An arginine sits between two glutamates on one strand-rich face of this target, so a binder meets both signs of charge within a few residues, with greasy side chains close by. The target is a LytTR family transcriptional regulator from Sphingobacteriaceae, and the chain shown may be only one domain of it. LytTR domains are known for binding DNA in bacterial gene regulators.

Target sequence: MQQLILNSKHVLVFEPSGSKIRIVVLEEGIESVCRKETLKNLKRFLTSKETKIFKGRLQLHKVNDAVEIIVKDKPIAIISTASLEKILNNLQ

The binder is a nanobody, a single antibody domain whose three CDR loops usually do most of the recognition. Residues are numbered sequentially along each chain shown.

Starting binder sequence: EVQLVESGGGLVQAGGSLRLSCAASGSSFTIKLAGWYRQAPGKQRVVVASITKDGIAPYSNSVKGRFTISRDNAKNTVYLQMNSLKPEDTAVYYCWLRTSSRRSYWGQGTQVTVSS

The predicted pose of the binder on its target:
């Protein structure tokens, strides 16, 4: 399990869930949105030319060397691609 | 069900230290993620620090270098060591945890008051 404090209200959590990773945005400690995805596809997203992943209430958009986190169509935070890559490398 | 009991709050002068404890009790649970939030008067509750089962512990920028979160998995207890306290750290501090069942639990809160 891995995590980042995104801002004063939001924590991004990566939880193992069978063969996938559960990506969760907590808002004031309560799960706001989640998405399941394989670690392989998450890592591929970081190195590919694709700028967006997921098509729902949680989306990740690459902007330059950063990843913007979109929750319910609202950008809530931006994290460096390096920070996200470090998290993914520490997951099983 | 899981119950959380916070302790260690109180009144302290600026520059002082406090150690908060949050003891979790109940049947058949594992703490996957735990943290401390705080709420100052008239403000919204904000995250201070959180810690995974494996010890990954990010901090808010306002407390980095002054606060340390830790956990004792054998005792199901989470700690917040608060050093170099400032008047702006005055708030009700809430323990929070998320279990293996993905349920979240909040403590009742403990008051920390830092006088200048």
């Amino acid at each position: 399990m891995q995590q980042l404090i995104l801002n004063s209200k939001h924590v991004l959590v990566f939880e193992p869930s069978g063969s996938k990773i559960r990506i969760v945005v907590l808002e004031e400690g309560i799960e706001s949105v989640c998405r399941k995805e394989t670690l392989k596809n998450l890592k591929r997203f970081l190195t590919s030319k694709e700028t967006k992943i997921f098509k729902g209430r949680l989306q990740l958009h690459k902007v330059n060397d950063a990843v913007e986190i979109i929750v319910k169509d609202k950008p809530i935070a931006i994290i460096s691609t390096a920070s996200l890559e470090k998290i993914l490398n520490n997951l099983q | 069900e899981v119950q959380l009991v916070e302790s260690g709050g109180g009144l302290v002068q600026a520059g002082g230290s406090l150690r908060l404890s949050c003891a979790a009790s109940g049947s058949s649970f594992t703490i996957k993620l735990a943290g401390w939030y705080r709420q100052a008067p008239g403000k919204q509750r904000v995250v201070v620090a959180s810690i995974t089962k494996d010890g990954i512990a990010p901090y808010s920028n306002s407390v980095k270098g002054r606060f340390t979160i830790s956990r004792d998995n054998a005792k199901n207890t989470v700690y917040l060591q608060m050093n170099s306290l400032k008047p702006e750290d005055t708030a009700v501090y809430y323990c929070w945890l998320r279990t293996s069942s993905r349920r979240s639990y909040w403590g009742q809160g403990t008051q920390v008051t830092v006088s200048s």

Structures and outcomes alike are computed here, not measured: each verdict on binding is a prediction drawn from a modelled interface.

The arginine is the target's R22, and its acidic neighbours are E15 and E31. In the starting model, binder residues R98 and R102 in CDR3 form salt bridges with those glutamates while lying close to R22. CDR2 runs along the target's first strand, where S50 and I56 hydrogen-bond to Q3 and P58 packs against Q3 and I5. Framework residue V47 pairs backbone to backbone with S8, and W96 in CDR3 covers L26 and G29. Each round below changes the best design so far.

Assume T52G/I56V, two CDR2 substitutions, were introduced. Is binding to the target predicted to drop?

Prediction: No, it is predicted to stay about level, so the best design so far is unchanged. T52 packs on the target's M1 and Q3, and G52 keeps only a slight touch on Q3. V56 retains the backbone hydrogen bond to Q3 that I56 makes. Elsewhere, D54 gains a hydrogen bond to Q2 while S50 loses one of its two to Q3. These small gains and losses may roughly cancel.

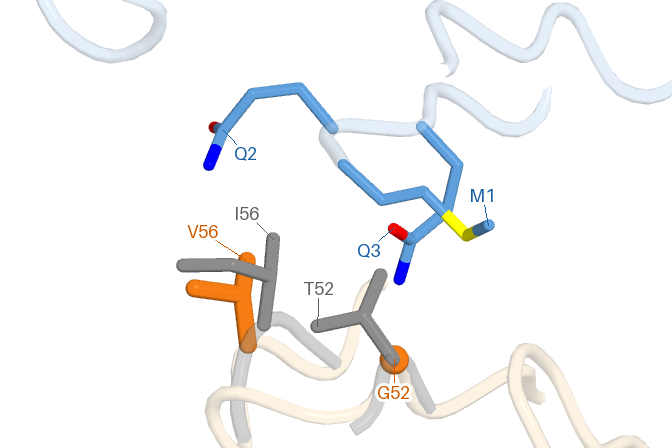
Close-up of T52G/I56V beside target residues M1, Q2 and Q3, with the old side chains gray, the new ones orange and the target blue. Each close-up shows one of several predicted models, with close polar atoms joined by dashes; the text counts only contacts that most of the models share.

Describe the change in predicted affinity resulting from S50R/P58F, both in CDR2.

Prediction: Predicted affinity falls by a large margin, and the pair is not kept. In the best design so far, S50 hydrogen-bonds to Q3 through its backbone and again through its side chain, and P58 packs on Q3 and I5. With R50 and F58 the model finds no placement it can trust, so there are no new contacts to read. Both replacements are much bulkier, which may be the difficulty, but this round cannot say which one matters more.

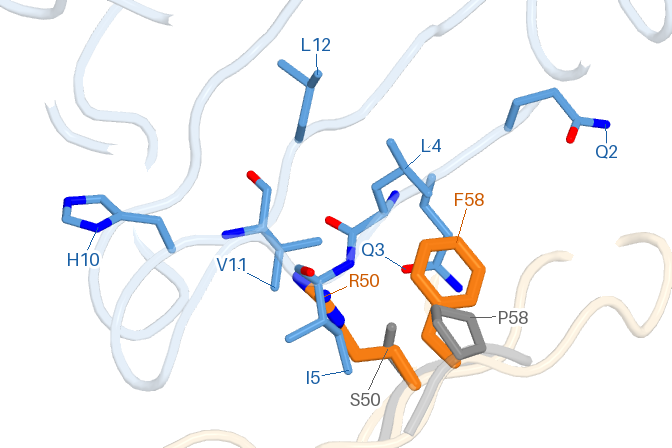
Close-up of S50R/P58F laid onto the earlier design's pose, near target residues Q3, L4, I5 and V11.

Is I56Y/P58L, another CDR2 pair, an upgrade over the best design so far for binding?

Prediction: No, it is a large downgrade, and the best design so far stands. I56 offers a backbone hydrogen bond to Q3, and P58 packs on Q3 and I5. Neither contact can be confirmed for Y56 and L58, because the modelled complex is not reliable. Tyrosine's extra size at 56 is a possible cause, but the two substitutions are not separated.

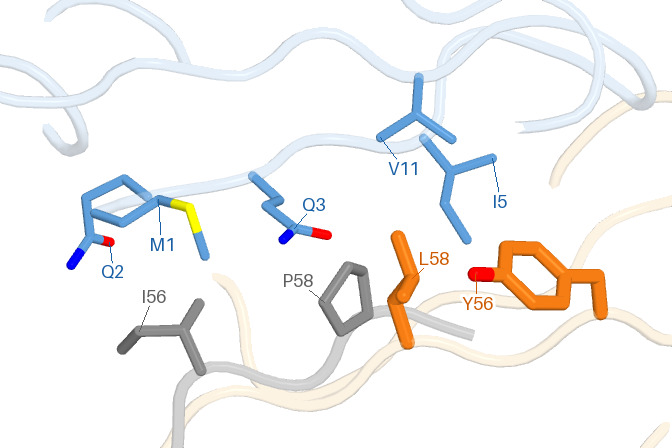
Close-up of I56Y/P58L, near target residues M1, Q3, I5 and V11.

What happens to binding of the target when the binder carries I31Y/P58S, one substitution in CDR1 and one in CDR2?

Prediction: Binding probably improves, and by a large margin, so this pair is carried forward. Neither I31 nor Y31 holds a steady contact with the target. At 58 the change is visible: P58 packs on Q3 and I5, whereas S58 packs on L4 and I5 and its side chain hydrogen-bonds to the backbone of I5. In CDR3, R98 now packs on L26, while R102 loses its salt bridge with E15. Serine's polar side chain plausibly helps beside an exposed strand backbone, though Y31 came along too and its share is unknown.

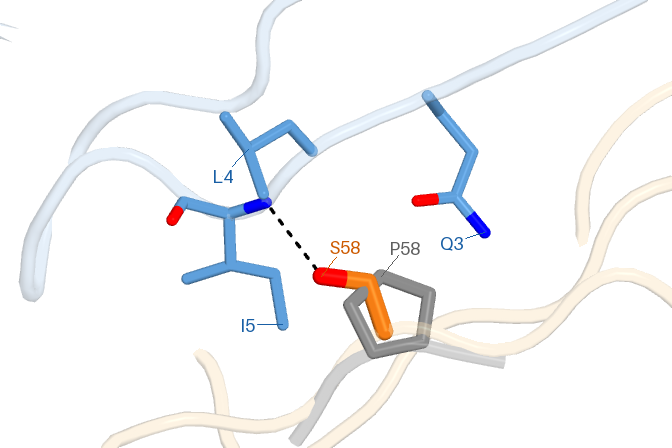
Close-up of P58S beside target residues Q3, L4 and I5.

How does I56E, now made alone in CDR2, alter the way the binder recognises the target?

Prediction: Recognition is expected to worsen greatly, so I56 stays. I56 reaches Q3 by a backbone hydrogen bond, which does not depend directly on its side chain. With E56 the model gives no dependable pose. Glutamate swaps a greasy side chain for a charged one, but the contacts do not show why that should cost so much.

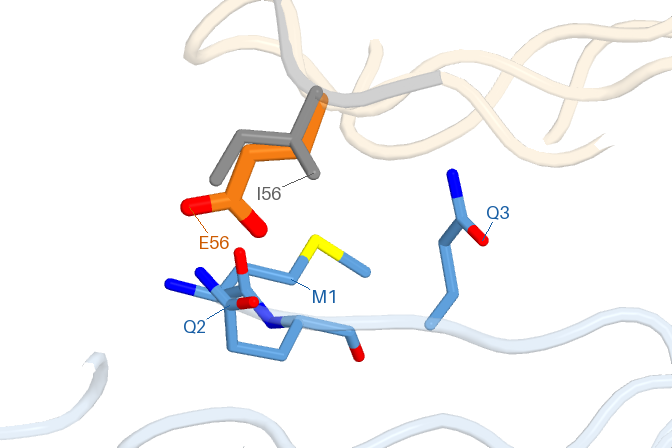
Close-up of I56E laid onto the earlier design's pose, near target residues M1, Q2 and Q3.

Assume Y59V, at the far end of CDR2, were introduced. Is binding to the target predicted to drop?

Prediction: Yes, it is predicted to drop sharply, and Y59 is retained. Y59 makes only a glancing contact with I5, and V59 yields no pose worth interpreting. Valine is smaller and lacks the aromatic ring, yet so slight a contact does not account for so large a loss.

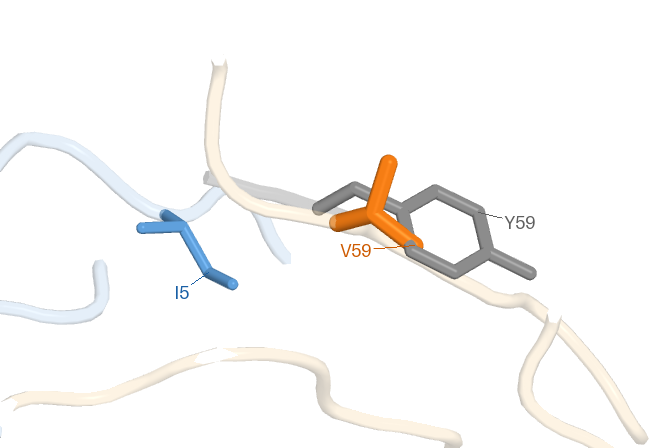
Close-up of Y59V laid onto the earlier design's pose, near target residue I5.

Describe the change in predicted affinity resulting from L33I in CDR1.

Prediction: Predicted affinity falls steeply, and L33 remains. L33 packs on M1 and Q3 of the target. Isoleucine is just as greasy and has the same number of atoms, but it branches differently, and the model no longer settles on a credible arrangement. Side-chain shape may therefore matter here as well as greasiness.

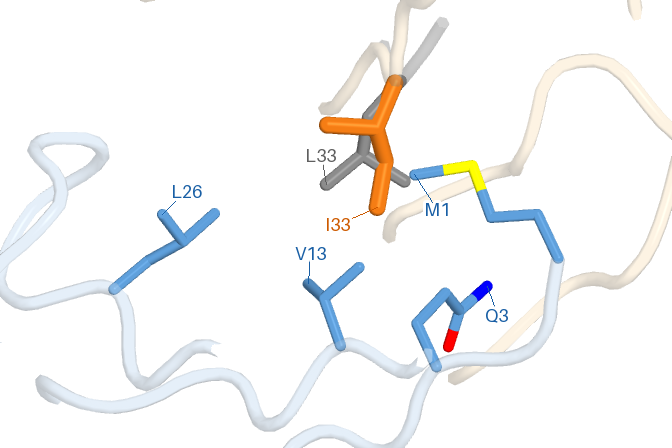
Close-up of L33I laid onto the earlier design's pose, near target residues M1, Q3, V13 and L26.

Is L33N/S50I, which joins a CDR1 substitution to a CDR2 one, an upgrade over the best design so far for binding?

Prediction: No, it is a large downgrade, and neither change is kept. L33 packs on M1 and Q3, and S50 makes a backbone hydrogen bond to Q3. The pair puts a polar side chain where a greasy one was and a greasy one where a small polar one was. That double mismatch is a reasonable suspect, but the pose is too uncertain to show which contact fails.

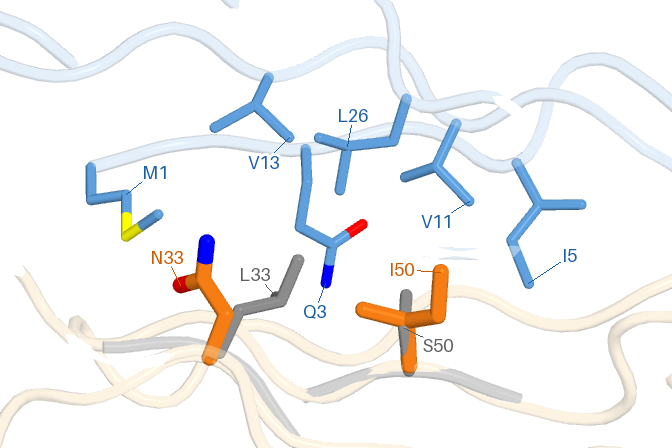
Close-up of L33N/S50I laid onto the earlier design's pose, near target residues M1, Q3, I5 and V11.

What happens to binding of the target when the binder carries S50R by itself?

Prediction: Binding probably deteriorates badly, and S50 stays. S50 sits in CDR2 with its backbone hydrogen-bonded to Q3, and no reliable contact survives for R50. Arginine is far larger than serine and carries a charge, so a poor fit is the likeliest reading. Here the substitution fails without any partner to share the blame.

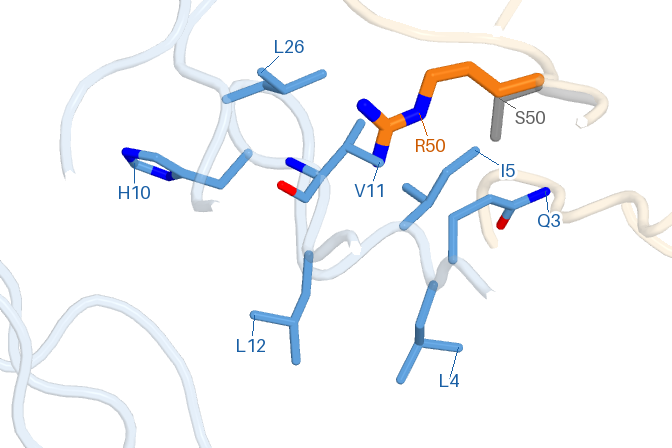
Close-up of S50R laid onto the earlier design's pose, near target residues Q3, L4, I5 and V11.

How does I56E/R98W, pairing a CDR2 substitution with one in CDR3, alter the way the binder recognises the target?

Prediction: Recognition is expected to improve, and both substitutions are carried forward. E56 keeps the backbone hydrogen bond to Q3 and adds another to the same residue. R98 packs on L26, bridges to E31 and lies near the like-charged R22; W98 instead packs on V13, V24, L26 and E31. K32 in CDR1 also gains a salt bridge with E15, though it now lies close to R22. A broad aromatic ring plausibly suits this greasy patch. I56E alone fails on the same background, so the gain depends on having W98 present, but R98W alone is untested.

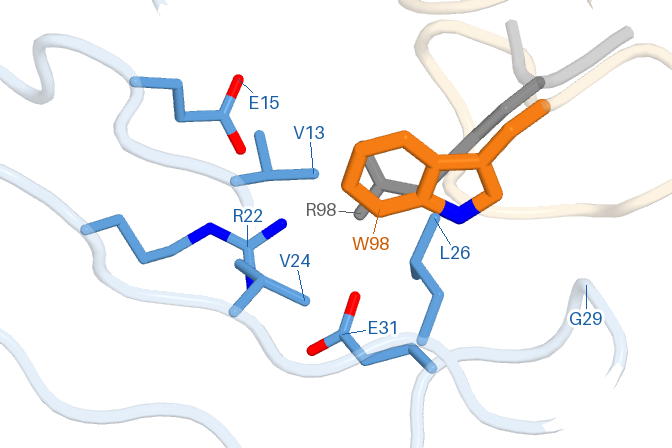
Close-up of R98W near target residues V13, R22, V24, L26 and E31.

Assume S101R, in CDR3, were introduced. Is binding to the target predicted to drop?

Prediction: No, it is predicted to rise, and R101 joins the best design so far. S101 has no steady contact with the target, and R101 only grazes R22 and E31. Framework residue W106 also gains packing on G29. Attraction to E31 may help, but R22 carries the same charge as the new arginine, so the contacts explain the gain only in part.

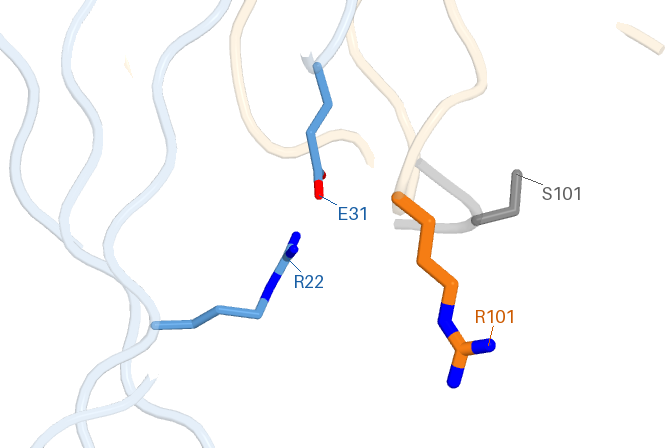
Close-up of S101R near target residues R22 and E31, with the old binder laid onto the new pose.

Describe the change in predicted affinity resulting from S50L/W98V, in CDR2 and CDR3.

Prediction: Predicted affinity falls by a large margin, and the pair is dropped. S50 has both its backbone and side-chain hydrogen bonds to Q3; L50 packs on I5 and V11 instead. W98 packs on V13, V24 and L26, whereas V98 has no steady contact. L33 loses M1, E56 loses a hydrogen bond to Q3, and S58 loses L4, while R102 moves against the like-charged R22. Valine is probably too small to cover what tryptophan covers, but L50 may share the damage.

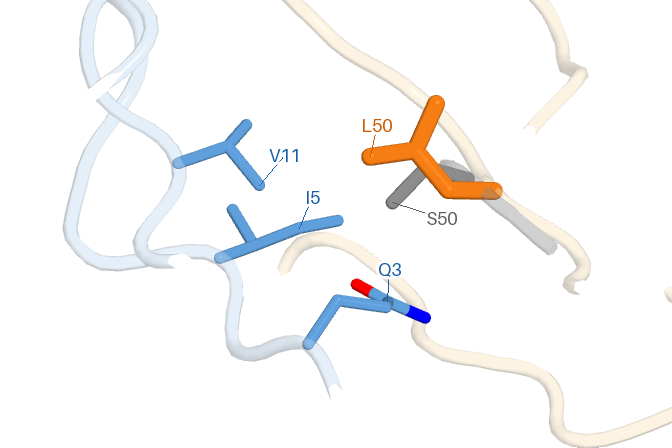
Close-up of S50L near target residues Q3, I5 and V11.

Is W98L, a single CDR3 substitution, an upgrade over the best design so far for binding?

Prediction: No, it is a large downgrade, and W98 stays. W98 packs on V13, V24 and L26, while L98 comes with no trustworthy pose. Leucine is greasy too, so greasiness alone seems insufficient; the size and aromatic ring of tryptophan probably matter.

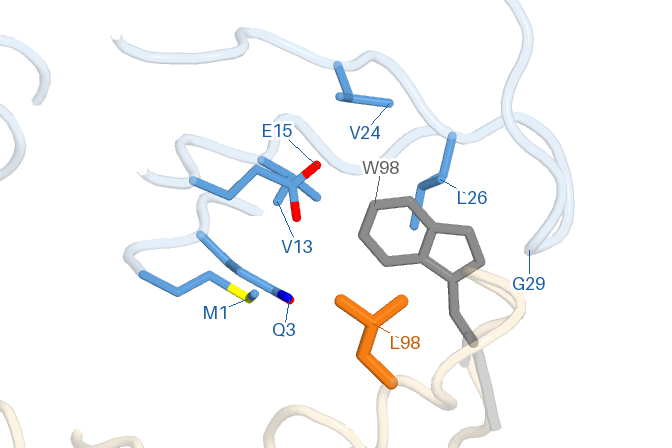
Close-up of W98L near target residues V13, V24, L26 and G29.

What happens to binding of the target when the binder carries T52H/E56F, both in CDR2?

Prediction: Binding probably deteriorates greatly, and neither is kept. H52 still packs on M1, as T52 does. F56 keeps the backbone hydrogen bond to Q3 but trades E56's second one for packing on the same residue. K32 also stops packing on E15, and S58 on L4. Losing a polar contact to a polar glutamine may hurt, though the two substitutions cannot be told apart.

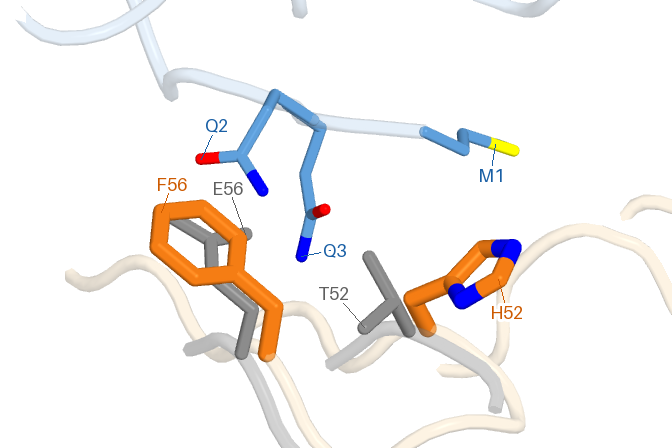
Close-up of T52H/E56F beside target residues M1, Q2 and Q3.

How does S104D, late in CDR3, alter the way the binder recognises the target?

Prediction: Recognition is expected to worsen, plainly though not drastically, so S104 remains. The side chain of S104 hydrogen-bonds to the backbone of G29. D104 merely brushes G29 and I30, and that hydrogen bond is gone. Aspartate is only a little larger but negatively charged, so the added charge is a likely reason.

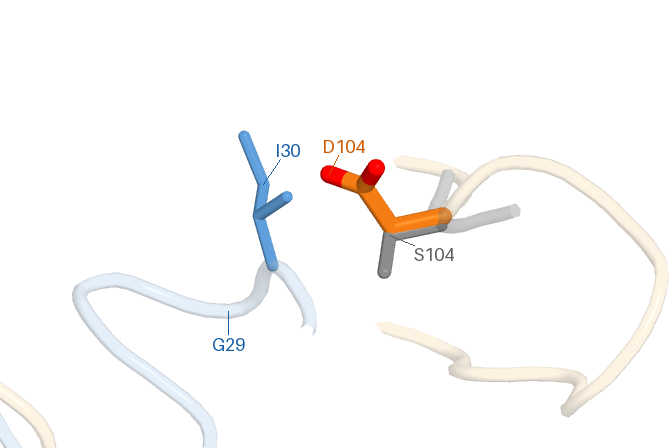
Close-up of S104D beside target residues G29 and I30.

Assume K32E, a charge reversal in CDR1, were introduced. Is binding to the target predicted to drop?

Prediction: Yes, it is predicted to drop by a large margin, and K32 stays. K32 packs on M1 and E15 and forms a salt bridge with E15. E32 still packs on M1 but now sets one negative charge near another. E56 loses a hydrogen bond to Q3, W98 its packing on V13 and W106 its packing on G29, while R102 packs on the like-charged R22. Repulsion from E15 is the simplest explanation.

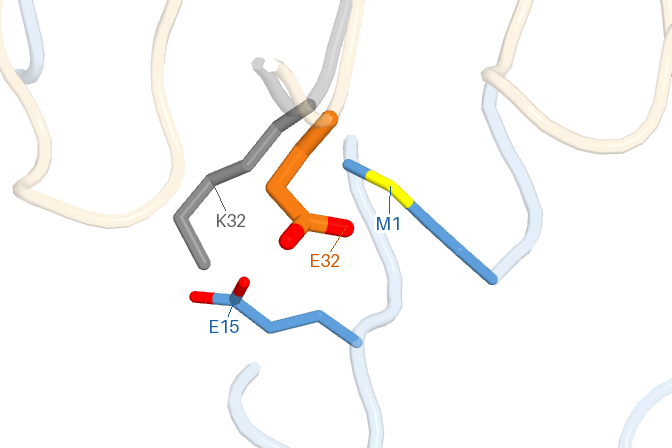
Close-up of K32E beside target residues M1 and E15.

The overall best is therefore the design that carries I31Y, P58S, I56E, R98W and S101R together. It is predicted to bind far better than the starting binder, with a confidently modelled interface.

Final binder sequence: EVQLVESGGGLVQAGGSLRLSCAASGSSFTYKLAGWYRQAPGKQRVVVASITKDGEASYSNSVKGRFTISRDNAKNTVYLQMNSLKPEDTAVYYCWLWTSRRRSYWGQGTQVTVSS

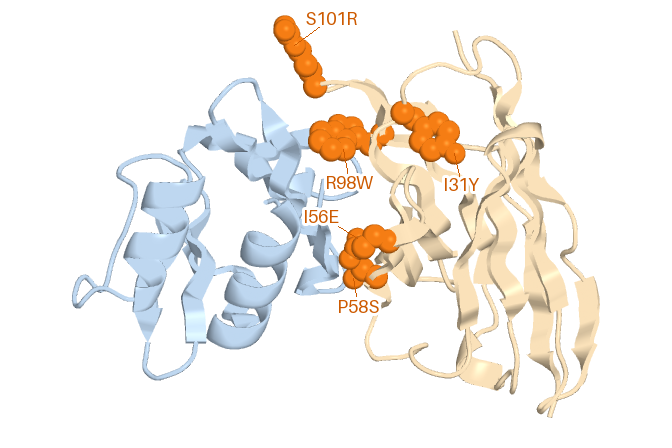
The whole final complex, with the target pale blue, the binder pale orange and the side chains that differ from the start shown as orange spheres.

What the predictions favor for this target is a close fit along its first strand, a broad aromatic over its greasy patch and charges matched to their neighbours. Against Q3, position 50 favors a small polar serine: arginine fails even alone, and isoleucine and leucine appear only in pairs that fail. Position 33 favors leucine, since even isoleucine is predicted to cost a great deal. Serine at 58 looks well suited to the backbone of I5, though it arrived together with Y31. Position 56 depends on its surroundings: glutamate fails beside R98 but is accepted beside W98, and the aromatics tried there appear only in failing pairs.

Over V13, V24 and L26, position 98 favors tryptophan, and leucine is no substitute. Position 32 favors a positive charge facing E15, and a negative one there is best avoided. Position 104 favors serine, which reaches the backbone of G29, over aspartate. Arginine at 101 is predicted to help, and Y59 is best left alone, though the contacts explain neither well. Y37, V47 and W96 also hold much of the modelled interface, but they were never varied, so how far they tolerate change remains open.